# Substitutions in a minibinder designed against YtkD

Target, the nucleoside triphosphatase YtkD from Bacillaceae: MRLIFGSKNEHVEYRVRKGAYAVIFNDLKDKVLAVQTPSGHHFLPGGGMEDNESEIECLKREMIEETGNKIEINSFIGNAICYFYSTKNEPLLSDGYFYRAKLLERVQDPVEVHHYAKWVKLEEMEDSFFHEHQIWAIKKGLNSRVTLT

Starting binder, 93 residues: MSRRLRQLYIALVNLSKQFSDLMATDYVSDRIKAAMAELKVEVDAQARYVAETGGGEEAAGELLARTYDKLLELAEEEGNRYLLRWDRAFFDH

Predicted starting complex, target first:
């Protein structure tokens, strides 16, 4: 059973976006890497699969495009979906595949001139990130023990 | 304020700032700068309404959609790669 976030409006059709996303922490593990988009919102780096690429191929490509860095994939966090309306008021379903990863060397300048990579403090992430399922993925990637009850 | 309304408010405020920044550059034509200036008036008014009332979710969503669609139309007509990539950046996430 996959996790569902957001509120579905039963009267609209949602366009599905399947994508792969990286959860990357700094060395102190008090910040997570985000991409700020033109809307001013923060997202996990990543994006939609293209041209029959695997999730891993997609994620490595998106990381180069958005940050200019290579990455090392450490583990699969999980899959979750999120119903939402874009800032363009389009009903979308984000079908996200989330991986814990580590930044490696920067090999080029980022291609995406409108994305700004930045470290977001974990204590601020719930107010900073656009998507609820990405917040969930970050929490799960921390290997938190808050759910021991 | 609902999560959706807060998301729309952040987008309105950020878009207003981006219009000001872009109007100060050579990345967009004078025609597009004029359109941004007109749209900025509406965007600023809607952002103020949201901040003062805590309402206006439907109007904010509609204004943002119309604004992004207008900018994309102009970018396509002029072949402005900067704005075409800007529009595409919304759909990667």
């Amino acid at each position: 059973m996959r996790l569902i976030f957001g509120s579905k409006n039963e009267h609209v059709e949602y366009r599905v976006r399947k994508g792969a996303y990286a959860v990357i922490f700094n060395d102190l593990k008090d910040k997570v890497l985000a991409v700020q988009t033109p809307s001013g919102h923060h997202f996990l780096p990543g994006g939609g699969m293209e041209d029959n690429e695997s999730e891993i191929e997609c994620l490595k490509r998106e990381m180069i495009e958005e940050t200019g860095n290579k990455i090392e994939i450490n583990s699969f966090i999980g899959n979750a979906i999120c119903y939402f309306y874009s800032t363009k008021n389009e009903p979308l379903l984000s079908d996200g595949y989330f991986y814990r990863a580590k930044l490696l060397e920067r090999v080029q300048d980022p291609v995406e001139v409108h994305h700004y990579a930045k470290w977001v403090k974990l204590e601020e992430m719930e107010d900073s990130f656009f998507h609820e399922h990405q917040i969930w993925a970050i929490k799960k990637g921390l290997n938190s023990r808050v759910t021991l009850t | 304020m609902s999560r959706r309304l807060r998301q729309l408010y952040i987008a309105l405020v950020n878009l207003s700032k981006q219009f000001s920044d872009l109007m100060a550059t050579d990345y967009v034509s004078d025609r597009i700068k004029a359109a941004m200036a007109e749209l900025k008036v509406e965007v600023d008014a809607q952002a103020r309404y949201v901040a003062e009332t805590g309402g206006g979710e439907e109007a904010a969503g509609e204004l943002l959609a119309r604004t992004y669609d207008k900018l994309l139309e102009l970018a396509e007509e002029e072949g402005n790669r900067y704005l075409l990539r800007w529009d595409r950046a919304f759909f990667d996430h």

The site included the target's strand residues His41, Tyr85 and Asn89, loop residues Pro38, Ser39, Thr87, Lys88, His114 and Phe130, and helical Glu126, Asp127 and Glu132. The binder faced it with helices 1, 3 and 4 and its C-terminal tail. All structures and binding effects here were computed, not measured. Each step modified the baseline, the best design up to that point.

## Tyr27Arg and Phe90Met

With Tyr27Arg and Phe90Met, the binder was predicted to bind more readily, and the pair entered the baseline. Loop position 27 had no lasting target contact in either form. In helix 4, Met90 still lay against target Pro38 and Ser39 but lacked the phenylalanine's contact with Lys88. Elsewhere, binder Arg6 gained a salt bridge to target Asp127, and binder Gly61 a backbone hydrogen bond to target Asn89. Flexible methionine may have fitted better, but neither substitution was tested alone.

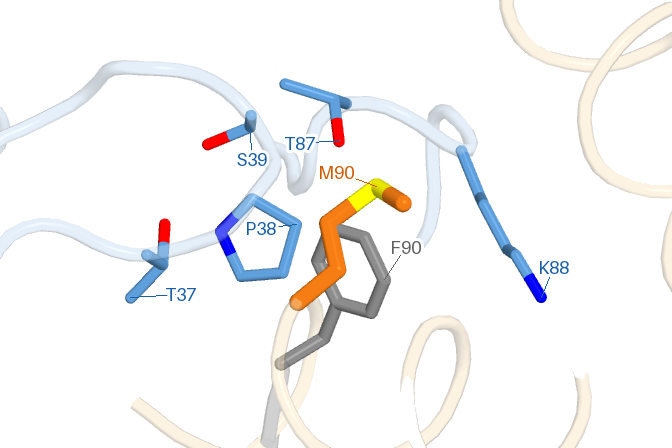
Phe90Met beside target Pro38, Ser39 and Lys88, with the old side chain gray, the new one orange and target residues blue. Each close-up shows one of several predicted models, with close polar atoms joined by dashes; some don't hold up in repeat predictions, and the text doesn't count them.

## Trp86Phe

Trp86Phe hurt predicted binding. The smaller ring in helix 4 still met target Pro38 and His114, although binder Gly61 lost its hydrogen bond. Tryptophan's broader surface probably covered these residues better.

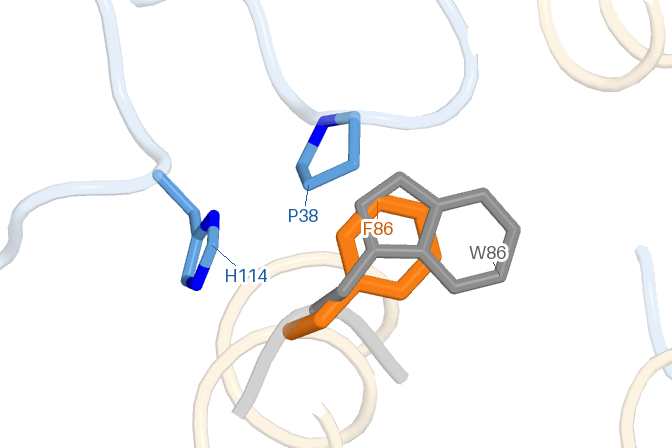
Trp86Phe with target Pro38 and His114.

## Gln18Leu and Asp69Ser

The Gln18Leu and Asp69Ser form was expected to grip less tightly. In helix 1, leucine could not replace glutamine's hydrogen bond to the target's Pro38 backbone and made no stable contact. In helix 3, serine gave up a faint contact with target Lys88. Binder Arg4 also lost its bonds to the backbone of target Tyr85 and Ser86, so the cause remained unclear.

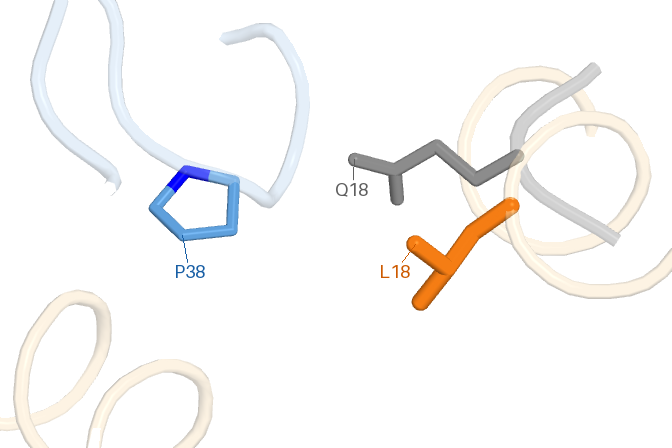
Gln18Leu near target Pro38.

## Gln7Lys and Gln18Arg

With Gln7Lys and Gln18Arg, the modelled interaction lost strength against the baseline. Lys7 in helix 1 preserved glutamine's contacts with target His41 and Phe130. Arg18 left target Pro38 and only grazed His114 and Tyr116, while binder Arg4 lost its hold on target Tyr85 and Ser86. Either longer, positive side chain could have disturbed the helix's fit.

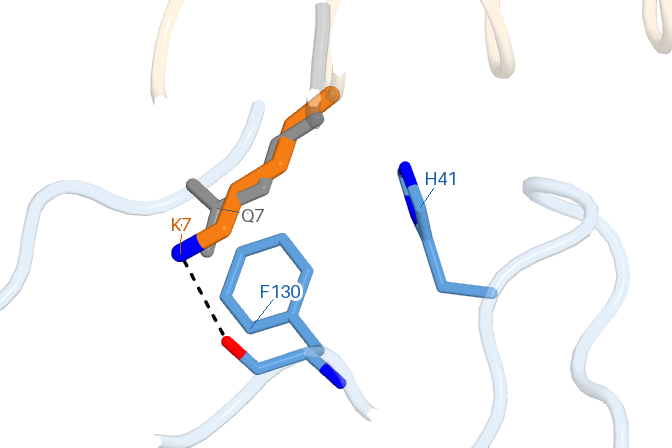
Gln7Lys with target His41 and Phe130.

## Arg4Asn and Arg6Glu

Carrying Arg4Asn and Arg6Glu, the binder was predicted to bind far less readily. In helix 1, Arg4 had rested against target Tyr85 and hydrogen-bonded to Asn89 and the backbone of Tyr85 and Ser86. Arg6 had paired with target Asp127. Neither replacement held any contact. Asparagine was probably too short, and glutamate brought a like charge toward Asp127, though their shares of the loss were unknown.

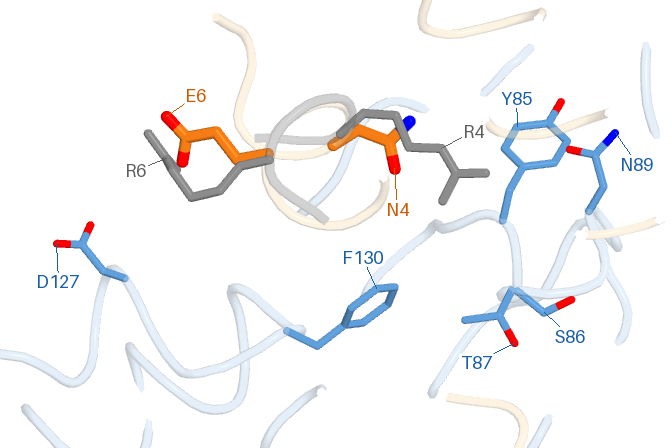
Arg4Asn and Arg6Glu with target Tyr85, Ser86, Asn89 and Asp127.

## Ala65Ile

Ala65Ile left predicted binding about the same, and the baseline stood. Both side chains lay against target Lys88 from helix 3, suggesting room for bulk but little reward. Binder Gly61 lost its hydrogen bond here too, so that bond appeared dispensable.

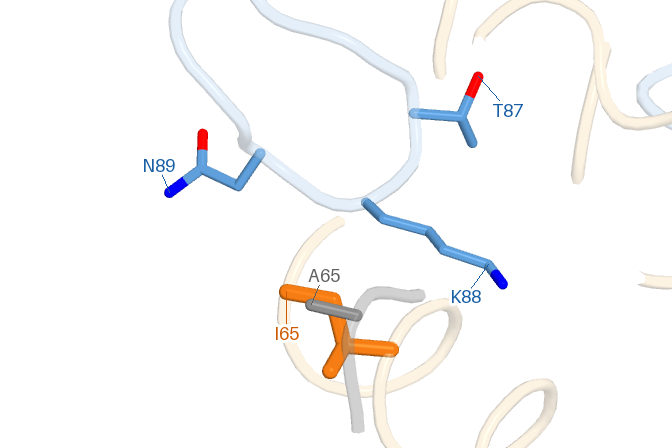
Ala65Ile beside target Thr87, Lys88 and Asn89.

## Glu62Met and Asp92Ser

The Glu62Met and Asp92Ser form was expected to grip about as tightly as the baseline and was not kept. Position 62 in helix 3 lost a marginal contact with target Asn89. In the tail, position 92 traded a backbone hydrogen bond with target Arg17 for a bond to His115. That new bond may have offset losses that included binder Arg6's salt bridge.

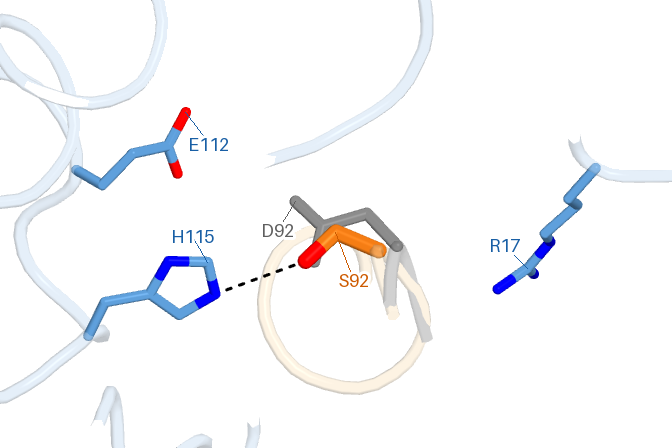
Asp92Ser with target Arg17, Glu112 and His115.

## Arg3Met and Leu64Phe

With Arg3Met and Leu64Phe, the computed interaction lost a great deal of strength. Met3 in helix 1 stayed against target Glu132 but could not make arginine's hydrogen bonds to the backbone of Glu126 and Phe129. In helix 3, Phe64 pressed against target Thr87 and Lys88, where leucine had only brushed Thr87, and binder Ala65 lost contact with Lys88. Missing hydrogen bonds, crowding or both could have been responsible.

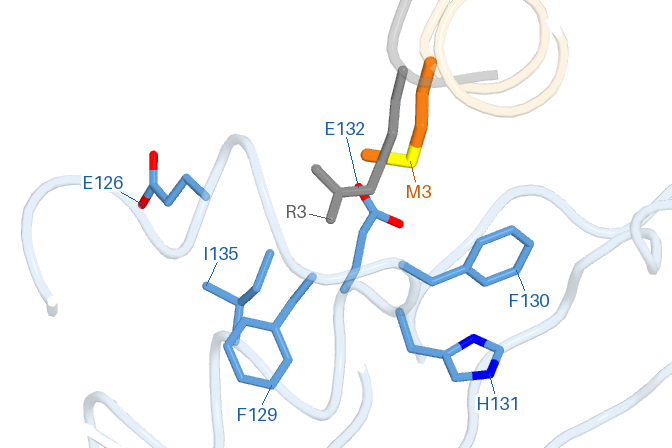
Arg3Met with target Glu126, Phe129 and Glu132.

## Tyr82Ser

With Tyr82Ser, the binder was predicted to bind less readily. Tyrosine in helix 4 had lain against target His114 and bonded to it through the backbone, whereas serine scarcely reached it. Binder Arg85 also lost its bond to the target's Val111 backbone. The aromatic ring likely provided a useful surface for the histidine.

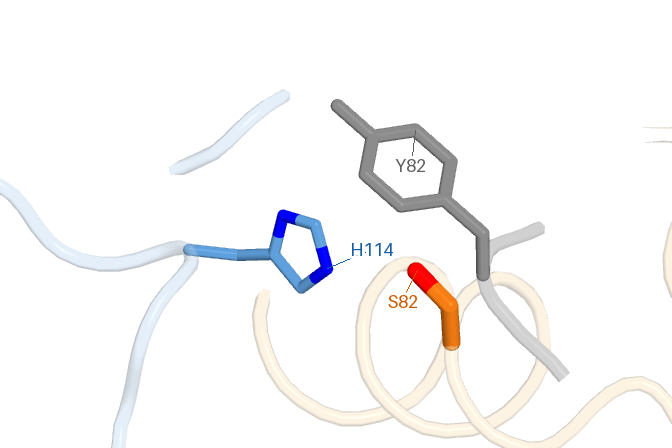
Tyr82Ser beside target His114.

## Ala11Lys

Ala11Lys badly hurt predicted binding. Alanine in helix 1 had sat just within reach of target Ser39, His41 and Thr87. The variant could not be placed reliably on the target, so its contacts were unknown. A long, charged side chain probably did not fit this confined spot.

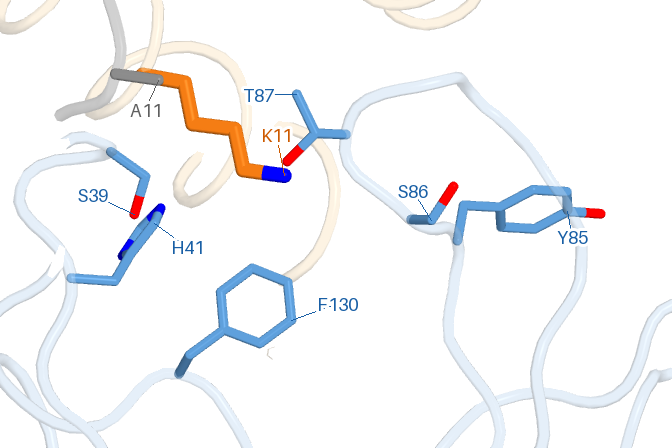
Ala11Lys with target Ser39, His41 and Thr87.

## Gln7Asn and Arg85Ser

The Gln7Asn and Arg85Ser form was expected to grip more tightly and became the baseline. The shorter Asn7 kept glutamine's hydrogen bonds to target His41 and Phe130 and now nestled against both. In helix 4, Ser85 exchanged arginine's contacts with target Val111 and Val113 for a hydrogen bond to His114. Binder Asn14 gained a bond to the target's Ser39 backbone, while Arg4 lost its backbone bonds. Either smaller polar residue may have allowed a closer fit.

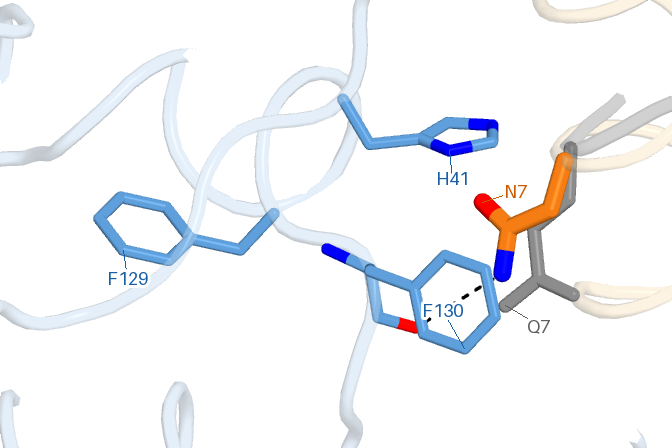
Gln7Asn with target His41, Phe129 and Phe130.

## Tyr82Arg

With Tyr82Arg, the modelled interaction weakened against the baseline. Arginine only skimmed target His114, and binder Trp86 lost its hold on that histidine as well. Since both a short and a long replacement had fallen behind, tyrosine's ring seemed to matter more than reach.

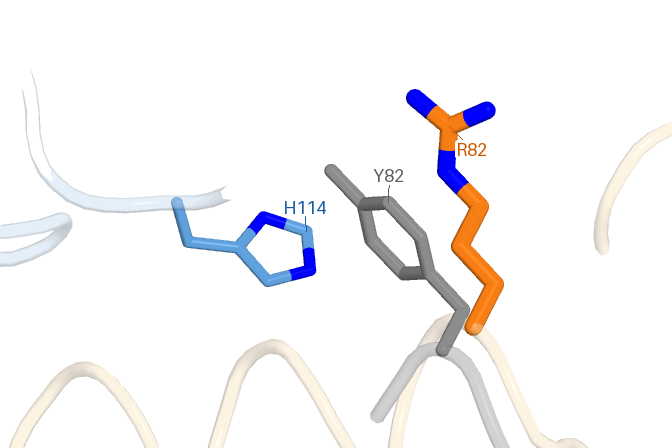
Tyr82Arg beside target His114.

## Gln18Gly and Leu64Asp

Given Gln18Gly and Leu64Asp, the binder was predicted to bind far less readily, and no trustworthy binding position emerged. Glycine removed the side chain that had bonded to target Pro38 and may have loosened helix 1. Aspartate put a charge where leucine had lightly met target Thr87, possibly unsettling helix 3. The two effects could not be separated.

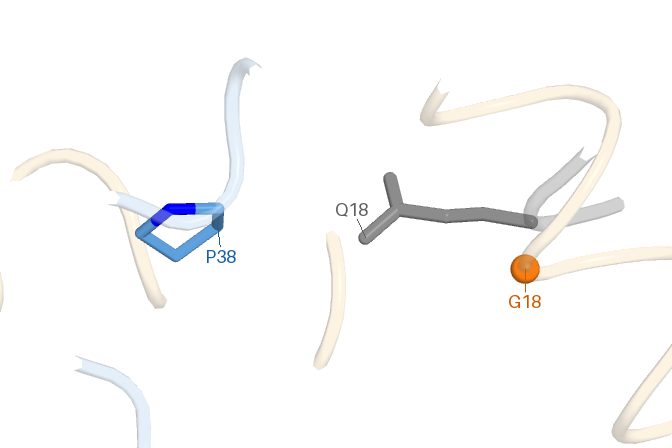
Gln18Gly near target Pro38, with the variant laid onto the earlier design's pose.

## Asp87Ile

Asp87Ile helped predicted binding and was carried forward. This helix 4 substitution removed a salt bridge to target Lys88, and isoleucine made no lasting target contact itself. Binder Ile10, Gln18 and Leu64 settled against target Gly40, Pro38 and Thr87, respectively, while Asn14 and Gln18 lost their bonds to the Pro38 backbone. The benefit was probably indirect, with closer packing outweighing the lost polar contacts.

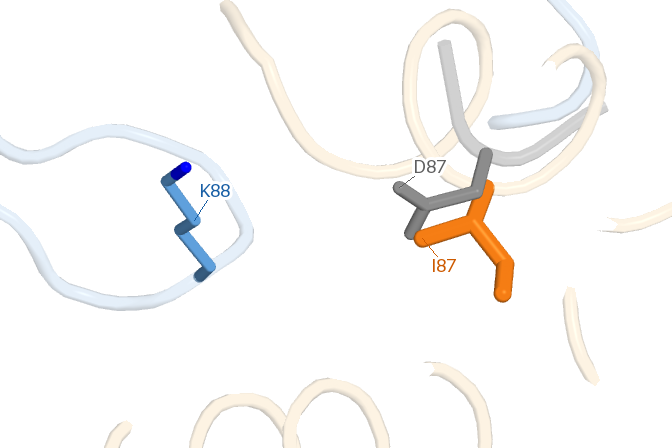
Asp87Ile near target Lys88.

## Asn7Asp and Ala89Leu

The Asn7Asp and Ala89Leu form was expected to grip less tightly. Asp7 lost the hydrogen bond to the target's Phe130 backbone and the packing against His41. Unlike glutamine, lysine and asparagine, aspartate has no side-chain hydrogen to donate. Leu89 in helix 4 added target Glu112 to its contacts with Pro38 and His114, but binder Ser85 and Trp86 lost their bonds to His114. Either the missing donor or the extra bulk could have explained the decline.

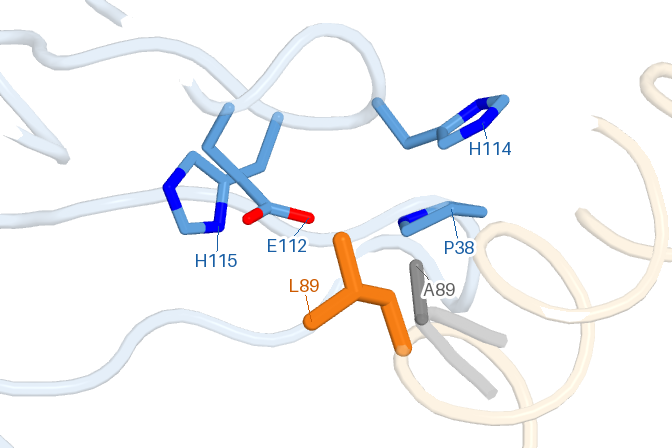
Ala89Leu with target Pro38, Glu112, His114 and His115.

## The final design

The best design combined Tyr27Arg, Phe90Met, Gln7Asn, Arg85Ser and Asp87Ile. It was predicted to bind far better than the start, with a confidently modelled interface.

Final sequence: MSRRLRNLYIALVNLSKQFSDLMATDRVSDRIKAAMAELKVEVDAQARYVAETGGGEEAAGELLARTYDKLLELAEEEGNRYLLSWIRAMFDH

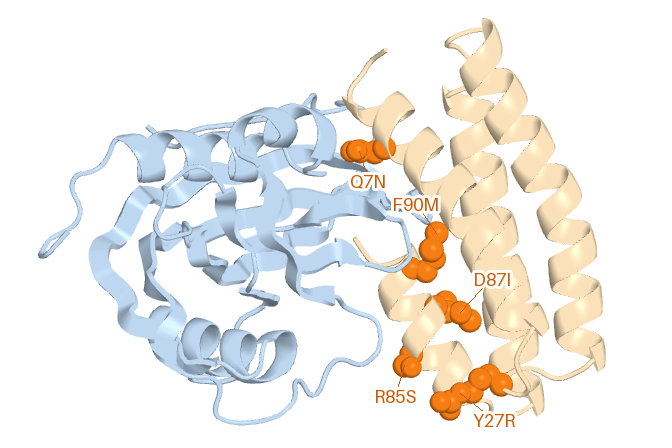
The final complex, with the target pale blue, the binder pale orange and side chains that differ from the start as orange spheres.

## What the target wants

In binder helix 1, the predictions favored long hydrogen-bond donors: Arg3 and Arg6 toward target Glu126, and Arg4 toward Tyr85 and Asn89. They also favored a small, neutral amide at position 7 against target His41 and Phe130, alanine at 11, and Gln18 beside target Pro38. Of these positions, only 11 was tested alone.

In helix 4, they favored aromatic Tyr82 and Trp86 against target His114, and isoleucine over aspartate at 87, despite the lost salt bridge. Small Ser85 and Ala89 and flexible Met90 completed the face toward target His114 and Pro38, on evidence from paired substitutions. Binder Leu64, Tyr68 and Phe91 covered target Thr87 and Lys88, and His93 reached target Thr37, Ser39 and Phe43.

The clearest things to avoid were lysine at 11, loss of the ring at 82 and a smaller ring at 86. Paired results also argued against removing the helix 1 arginines, putting a charge at 7, or replacing Gln18 or Leu64.